Side-chain requirements of a minibinder directed at SinR

The target is SinR, a helix-turn-helix transcriptional regulator. The site considered here is a largely hydrophobic surface of helices and connecting loops, bordered by polar and charged side chains.

Target sequence: MNLGRAITLCRKQRGWNQAQLAEKAEISVSYLSLLEQNKRKDPTLSVIQKIAEALAVPSGILFFLAADQTELAGLPLDLQEKLSFTALQLLNEEPSEQALL

Starting binder, 93 residues: SEEVDKELARLIGEVKKLIEEVERLGLGILTDEERDKYYYPAMLLVAYSDVIAETKDKKAKEKLKKQLIESLKESKKVLKDLIEIAKEKKAAQ

The binder's second helix lies against target Leu45, Phe63, Leu75 and Leu79. Its first helix reaches target Thr44 and Leu45, and its third meets target Asp78 and Lys82. All structures and outcomes below are computational predictions, untested by experiment. Each trial mutates the parent, the best binder so far, and mutations are carried forward only where stated.

The first trial makes Leu45→Val/Thr55→Gln. Binder Leu45 rests against target Leu75, and binder Thr55 grazes target Lys82. The variant is predicted to behave as a binder roughly equivalent to the parent. Both new side chains only brush those partners, suggesting that close packing at position 45 is dispensable.

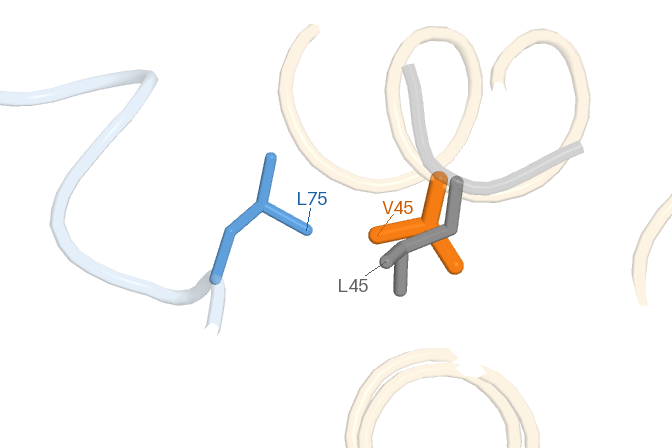
Leu45→Val beside target Leu75, with the old side chain gray, the new one orange and the target residue blue. Here and below, any dashes link polar atoms that lie close in one sampled model; the text goes by what most predictions agree on, which may be fewer bonds.

In Tyr40→Phe/Leu44→Ile, the original tyrosine touches target Met1 and Glu71, and the leucine target Phe63 and Leu75. The variant's modelled binding parallels the parent's. Both replacements keep these contacts, as is plausible for such conservative substitutions.

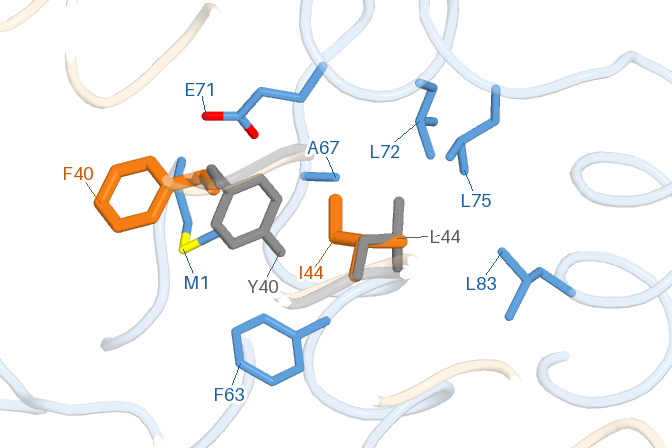
Tyr40→Phe/Leu44→Ile near target Met1, Phe63, Glu71 and Leu75.

Tyr40→Phe/Tyr48→Phe pairs the same mutation at position 40 with one at a ring lying against target Leu79, Lys82 and Leu83. Were the binder to take on both, the expected result would be improved binding, and the variant becomes the parent. Binder Phe48 keeps its partners, while Phe40 adds target Phe63 and Ala67. Rings without hydroxyls may suit these nonpolar surroundings, although neither mutation can be credited alone.

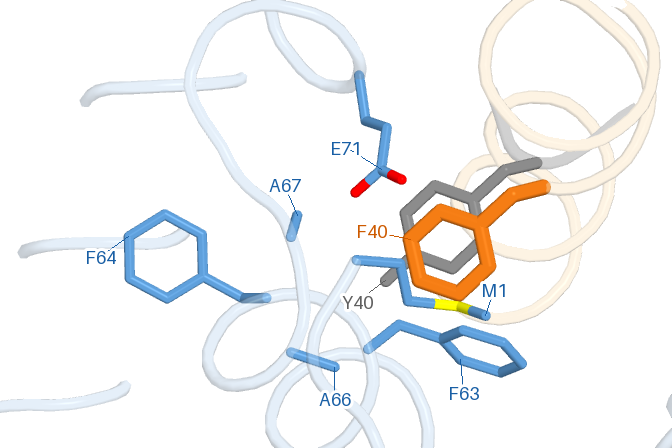
Tyr40→Phe among target Met1, Phe63, Ala67 and Glu71.

Glu23→Gln alters a side chain that contacts target Thr44 and hydrogen-bonds to the backbone of target Leu45. Predicted binding deteriorates sharply, and no reliable bound arrangement emerges. A carboxylate generally accepts hydrogen bonds more strongly than an amide, which may make this glutamate an anchor.

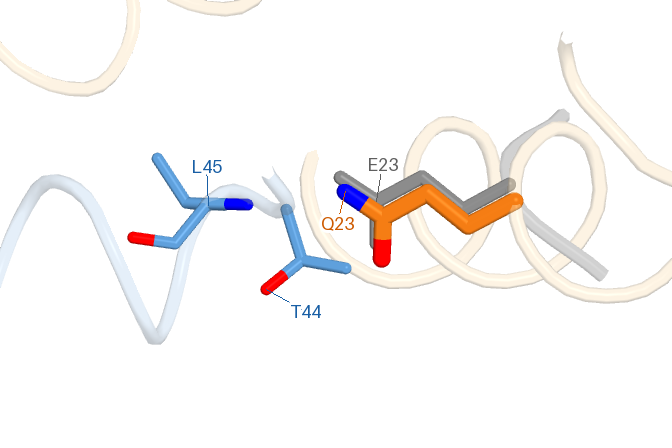
Glu23→Gln beside target Thr44 and Leu45.

The next trial is Leu27→Gly/Tyr39→Ala/Asp50→Asn. The leucine meets target Asp42, the tyrosine skims target residues 43 to 45, and the aspartate touches target Pro58 and hydrogen-bonds to target Ser59. The variant is computed to be a far worse binder than the parent and cannot be placed with confidence. Lost bulk or lost charge could be responsible.

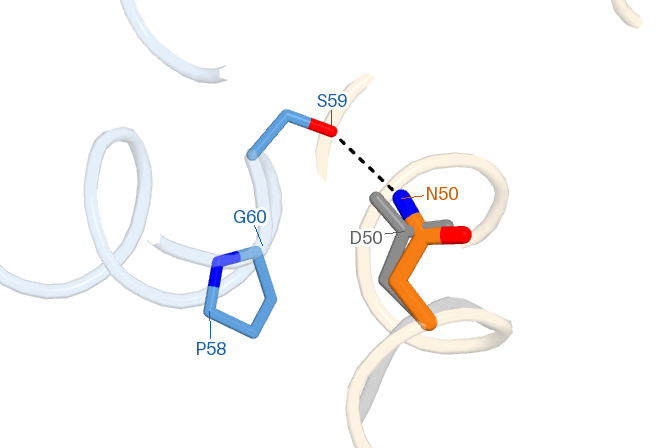
Asp50→Asn near target Pro58, Ser59 and Gly60.

Ile19→Lys/Leu44→Tyr/Leu64→Val replaces residues touching, respectively, target Leu45, target Phe63 and Leu75, and target Lys82. Calculations indicate that the combination strongly disfavors complex formation. No dependable structure results, so the cost of putting polar groups against hydrophobic partners is only a possible explanation.

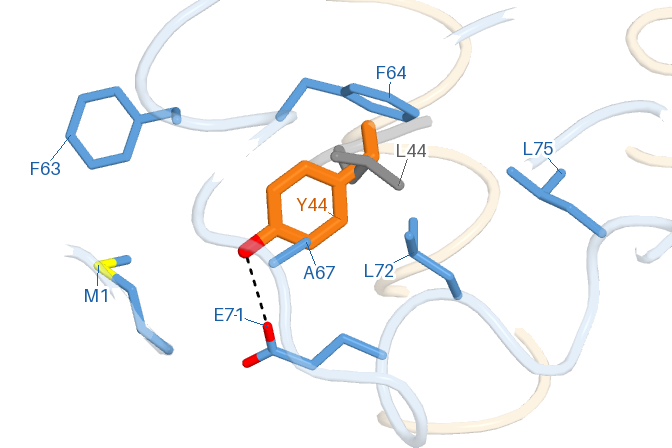
Leu44→Tyr near target Phe63, Phe64 and Leu75.

In Met43→Tyr/Leu44→Ile/Asp50→Thr, the methionine sits against target Leu45, Ile48 and Phe63, and the other two residues have the contacts already described. The variant is predicted to behave as a severely compromised binder, with no well-defined placement. Since Leu44→Ile is tolerated in the second trial, suspicion falls on the rigid tyrosine or the missing aspartate.

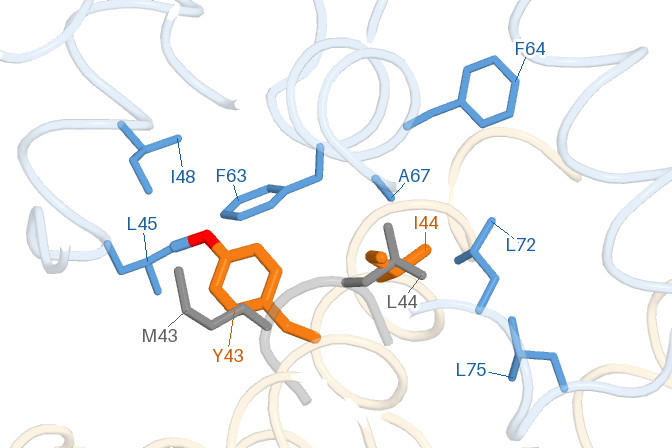
Met43→Tyr/Leu44→Ile among target Leu45, Ile48, Phe63 and Leu75.

Val46→Phe/Ala47→Gly/Leu64→Phe changes a valine that scarcely reaches target Leu45, an alanine against target Ser59 and Phe63, and a leucine against target Lys82. The variant's modelled binding far outperforms the parent's, and all three mutations are kept. Binder Phe46 covers target Leu45, Gln49, Ser59 and Phe63, Gly47 makes only glancing contacts, and binder Phe64 meets target Asp78 and Lys82. The binder shifts, giving up some contacts but bringing its Arg35 to hydrogen-bond with the backbone of target Lys41. The ring at position 46 probably fills unused space, while glycine may permit a closer approach.

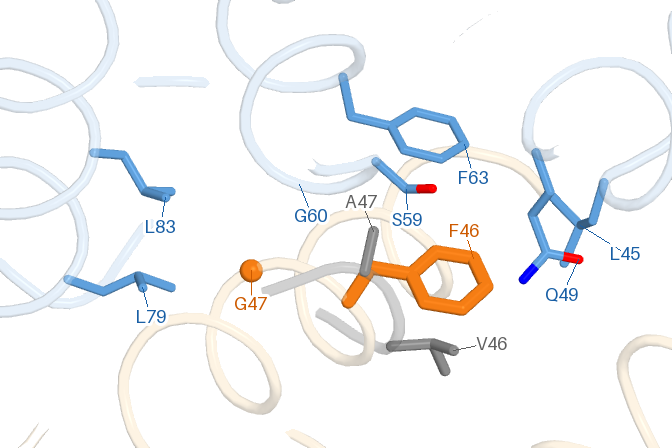
Val46→Phe/Ala47→Gly near target Leu45, Gln49, Ser59, Gly60 and Phe63.

Phe46→Val reverses just the mutation that placed a ring across target Leu45, Gln49, Ser59 and Phe63. Were the binder to adopt it, the expected result would be a large loss of binding. Valine finds no lasting contact and the binder moves again, which supports a central role for its Phe46 in this parent.

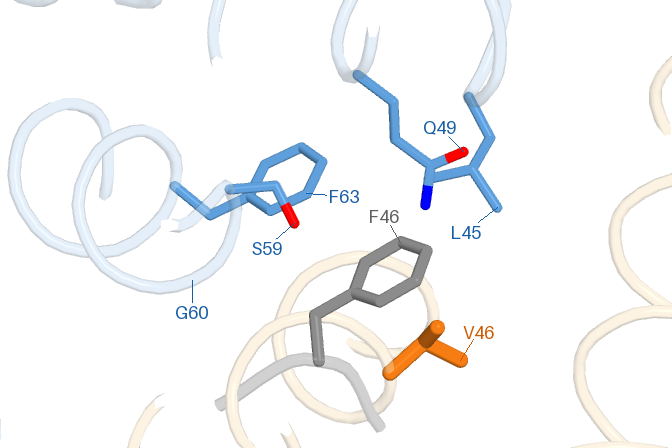
Phe46→Val near target Leu45, Gln49, Ser59 and Phe63.

In Gly28→Glu/Ala53→Glu/Glu74→Lys, the loop glycine brushes target Asp42, and the other two residues have no regular partner. Predicted binding persists essentially unchanged. Binder Glu28 approaches the like charge of target Asp42, perhaps screened by solvent, while positions 53 and 74 stay out of contact.

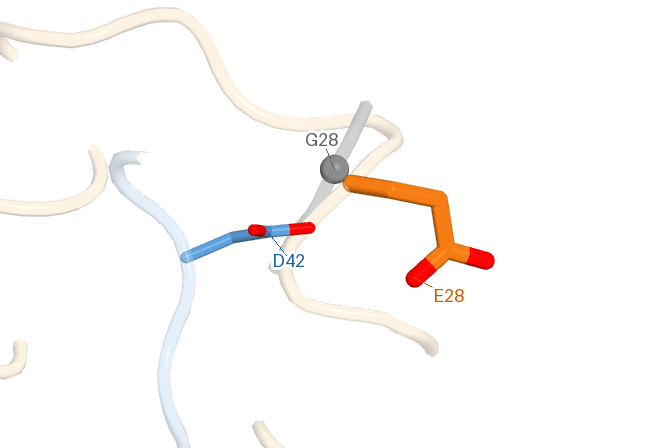
Gly28→Glu beside target Asp42.

Phe40→Gln/Phe48→Trp/Lys63→Gly replaces a ring on target Glu71, Gly74 and Leu75, a ring on target Pro76 and Leu79, and a salt bridge to target Asp78. The variant is computed to be a much worse binder than the parent. In a displaced complex, binder Gln40 meets target Met1, Trp48 lies among target Phe63, Phe64, Leu75 and their neighbors, and the salt bridge is gone. The tryptophan's extensive packing apparently cannot offset the other changes.

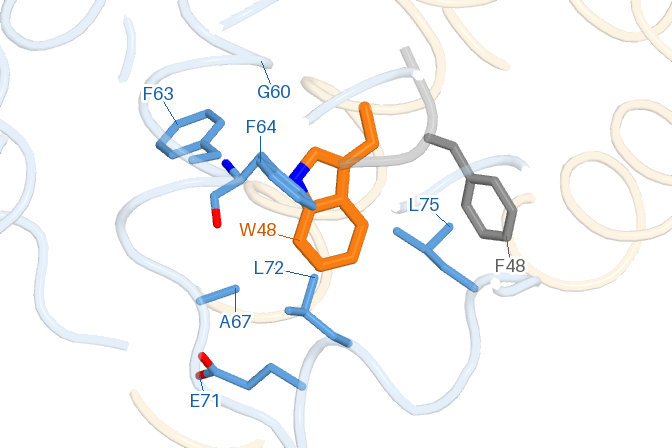
Phe48→Trp near target Phe63, Phe64 and Leu75, with the old binder laid onto the new pose.

Glu23→Leu/Leu27→Lys/Lys63→His involves the glutamate bonded to the backbone of target Leu45, a leucine on target Asp42 and Thr44, and the lysine paired with target Asp78. Calculations indicate that these mutations strongly disfavor association. Binder His63 hydrogen-bonds to target Asp78, but Leu23 and Lys27 hardly reach the target. As with Glu23→Gln, removal of the carboxylate is a likely contributor.

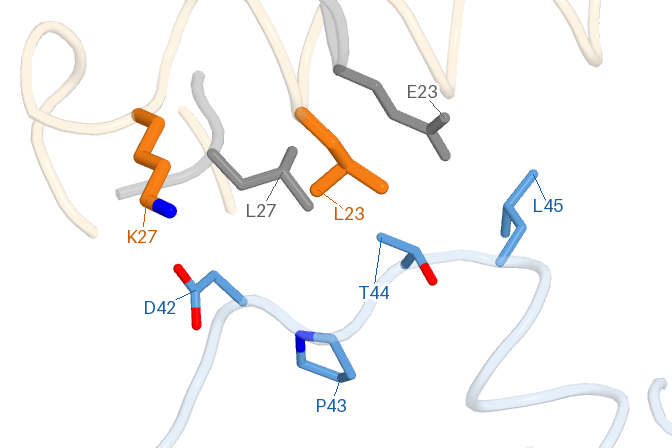
Glu23→Leu/Leu27→Lys along target Asp42, Pro43, Thr44 and Leu45.

Phe40→Pro/Phe46→Asp/Asp50→Phe removes the rings over target Leu75 and Phe63, along with an aspartate now bonded to the backbone of target Gly60. The variant is predicted to behave as a compromised binder. Binder Pro40 loses steady contact, Asp46 hydrogen-bonds to target Ser59, and Phe50 lies against target Pro58 and Thr86. Lost aromatic packing and a proline within a helix probably hurt, though the new contacts may explain why the decline is milder than for Phe46→Val.

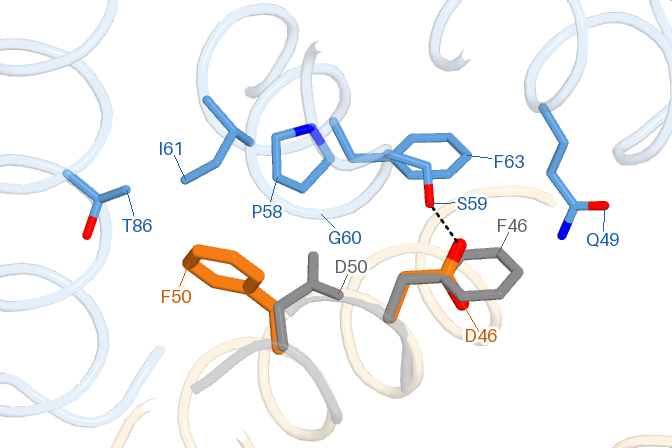
Phe46→Asp/Asp50→Phe near target Pro58, Ser59, Phe63 and Thr86.

Asp36→Glu lengthens a side chain that hydrogen-bonds to the backbone of target Met1 and lies near target Glu71. The variant's modelled binding falls far below the parent's. The hydrogen bond disappears, the like charges remain close, and the binder shifts. With charge conserved, side-chain reach is the likely cause.

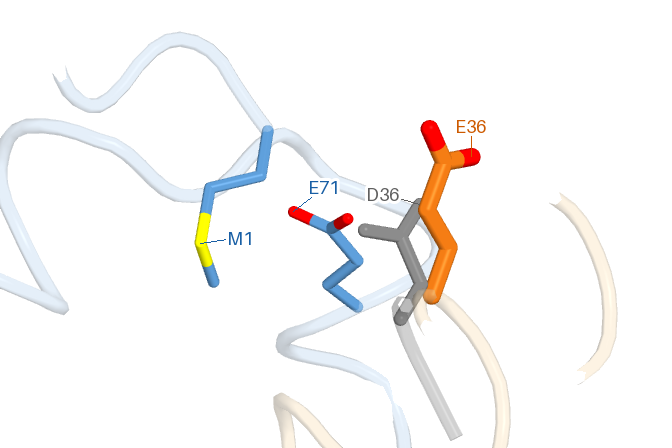
Asp36→Glu near target Met1 and Glu71.

In Tyr38→Gln/Phe48→Asp, the tyrosine rests on target Leu45 and bonds to its backbone, while the phenylalanine covers target Pro76 and Leu79. Were the binder to acquire both mutations, a large loss of binding would be expected. The complex rearranges, leaving binder Gln38 without a steady partner and Asp48 against target Leu83. Losing two rings and setting a charge beside leucine are both plausible penalties.

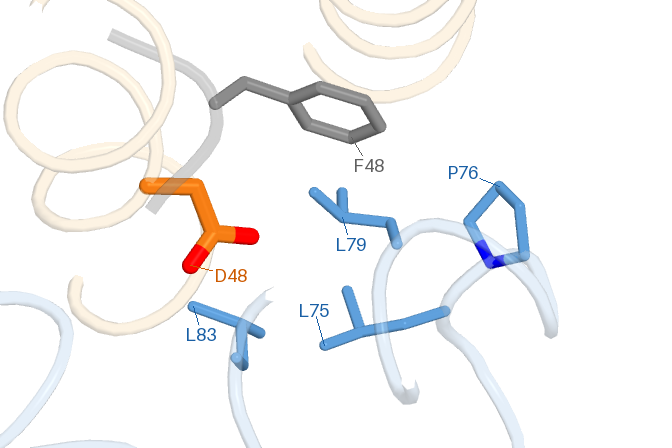
Phe48→Asp among target Leu75, Pro76, Leu79 and Leu83.

Ala42→Leu enlarges a residue facing target Leu45 and Phe63. Predicted binding improves, and the mutation is carried forward. Leucine keeps both partners and probably fills the hydrophobic space between them more fully, although binder Ile19, Tyr38 and Tyr39 lose some packing there.

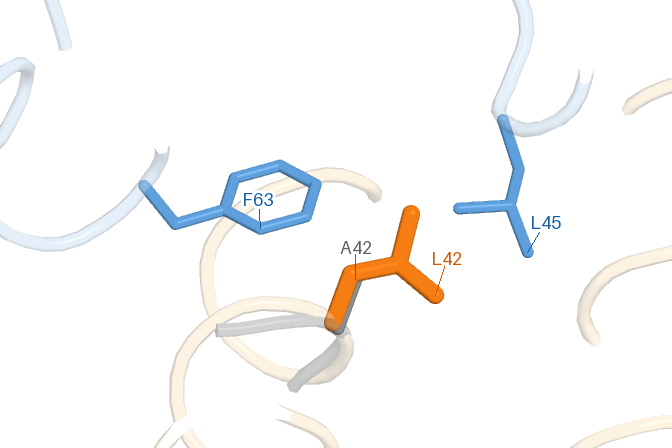
Ala42→Leu beside target Leu45 and Phe63.

Phe46→Val/Phe48→Tyr restores two starting residues, replacing one ring now on target Leu45 and Ser59 and another on target Pro76 and Leu79. The variant is computed to be a far worse binder than the parent. Binder Tyr48 keeps its partners, whereas Val46 retains only target Ser59. The earlier single reversion points to the valine, without excluding a cost from the hydroxyl.

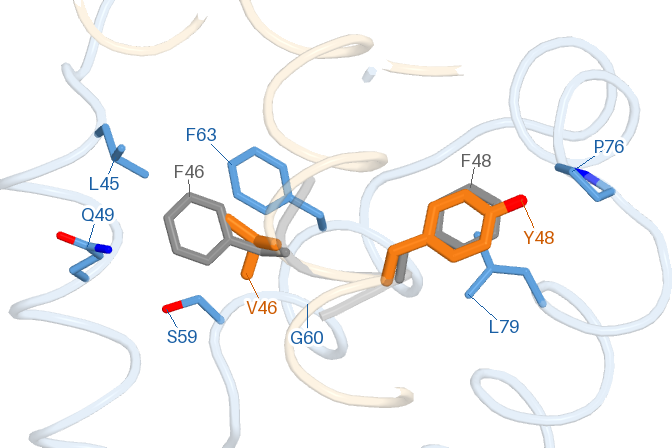
Phe46→Val/Phe48→Tyr near target Leu45, Ser59, Pro76 and Leu79.

In Met43→Leu/Asp50→Glu/Leu68→Met, binder Met43 touches target Met1, Phe63, Ala67 and Leu75, the aspartate bonds to the backbone of target Gly60, and binder Leu68 has no steady partner. Calculations indicate that the combination favors complex formation, and it is retained. Binder Leu43 meets target Phe63, Phe64 and Leu75, Glu50 trades the hydrogen bond for contact with target Pro58, and binder Glu54 gains a hydrogen bond to target Thr86. A better hydrophobic fit or the new bond may help, but the contributions cannot be separated.

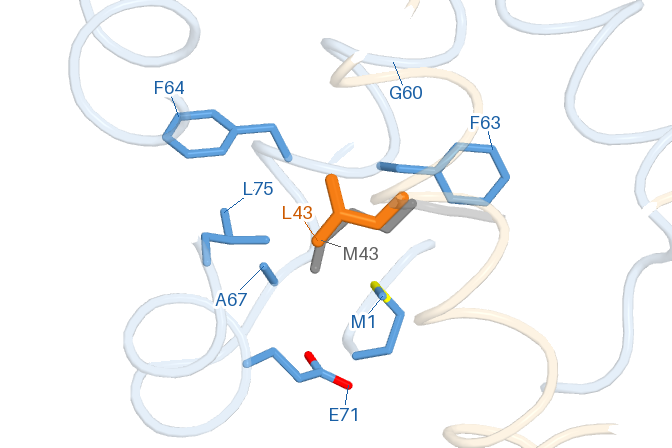
Met43→Leu among target Met1, Phe63, Phe64, Ala67 and Leu75.

This variant is the best overall and is predicted to bind far better than the starting design, through a confidently modelled interface. It carries Tyr40→Phe/Ala42→Leu/Met43→Leu/Val46→Phe/Ala47→Gly/Tyr48→Phe/Asp50→Glu/Leu64→Phe/Leu68→Met.

Final sequence: SEEVDKELARLIGEVKKLIEEVERLGLGILTDEERDKYYFPLLLLFGFSEVIAETKDKKAKEKFKKQMIESLKESKKVLKDLIEIAKEKKAAQ

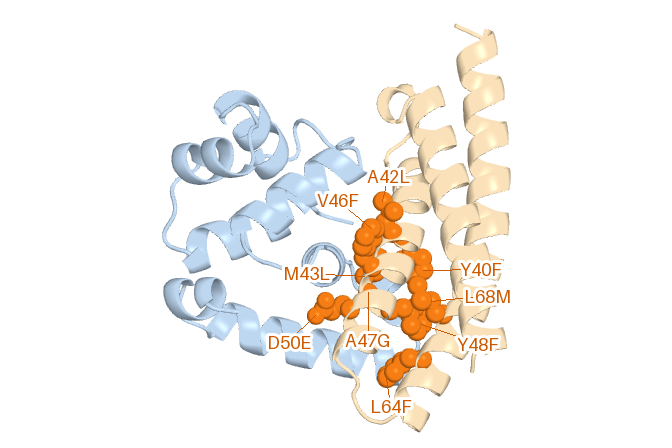
The whole final complex, with the target pale blue, the binder pale orange and side chains that differ from the start as orange spheres.

The predictions favor a binder whose second helix presents large nonpolar side chains: Leu42 and Phe46 against target Leu45 and Phe63, Leu43 against target Phe63, Phe64 and Leu75, Phe40 against target Leu75, and Phe48 against target Pro76 and Leu79. Single mutations support the choices at positions 42 and 46, whereas the others, like binder Gly47, Glu50 and Phe64, succeed as parts of combinations. Around this core, the models favor glutamate at binder position 23, directed at the backbone of target Leu45, and aspartate over glutamate at 36. The best design also holds the target backbone between Lys41 and Leu45 through binder Arg35, Tyr38 and Tyr39, and pairs binder Lys63 with target Asp78. The predictions argue against shrinking binder position 46, neutralizing 23 or lengthening 36 and, less directly, against replacing the interface rings with small polar or charged side chains.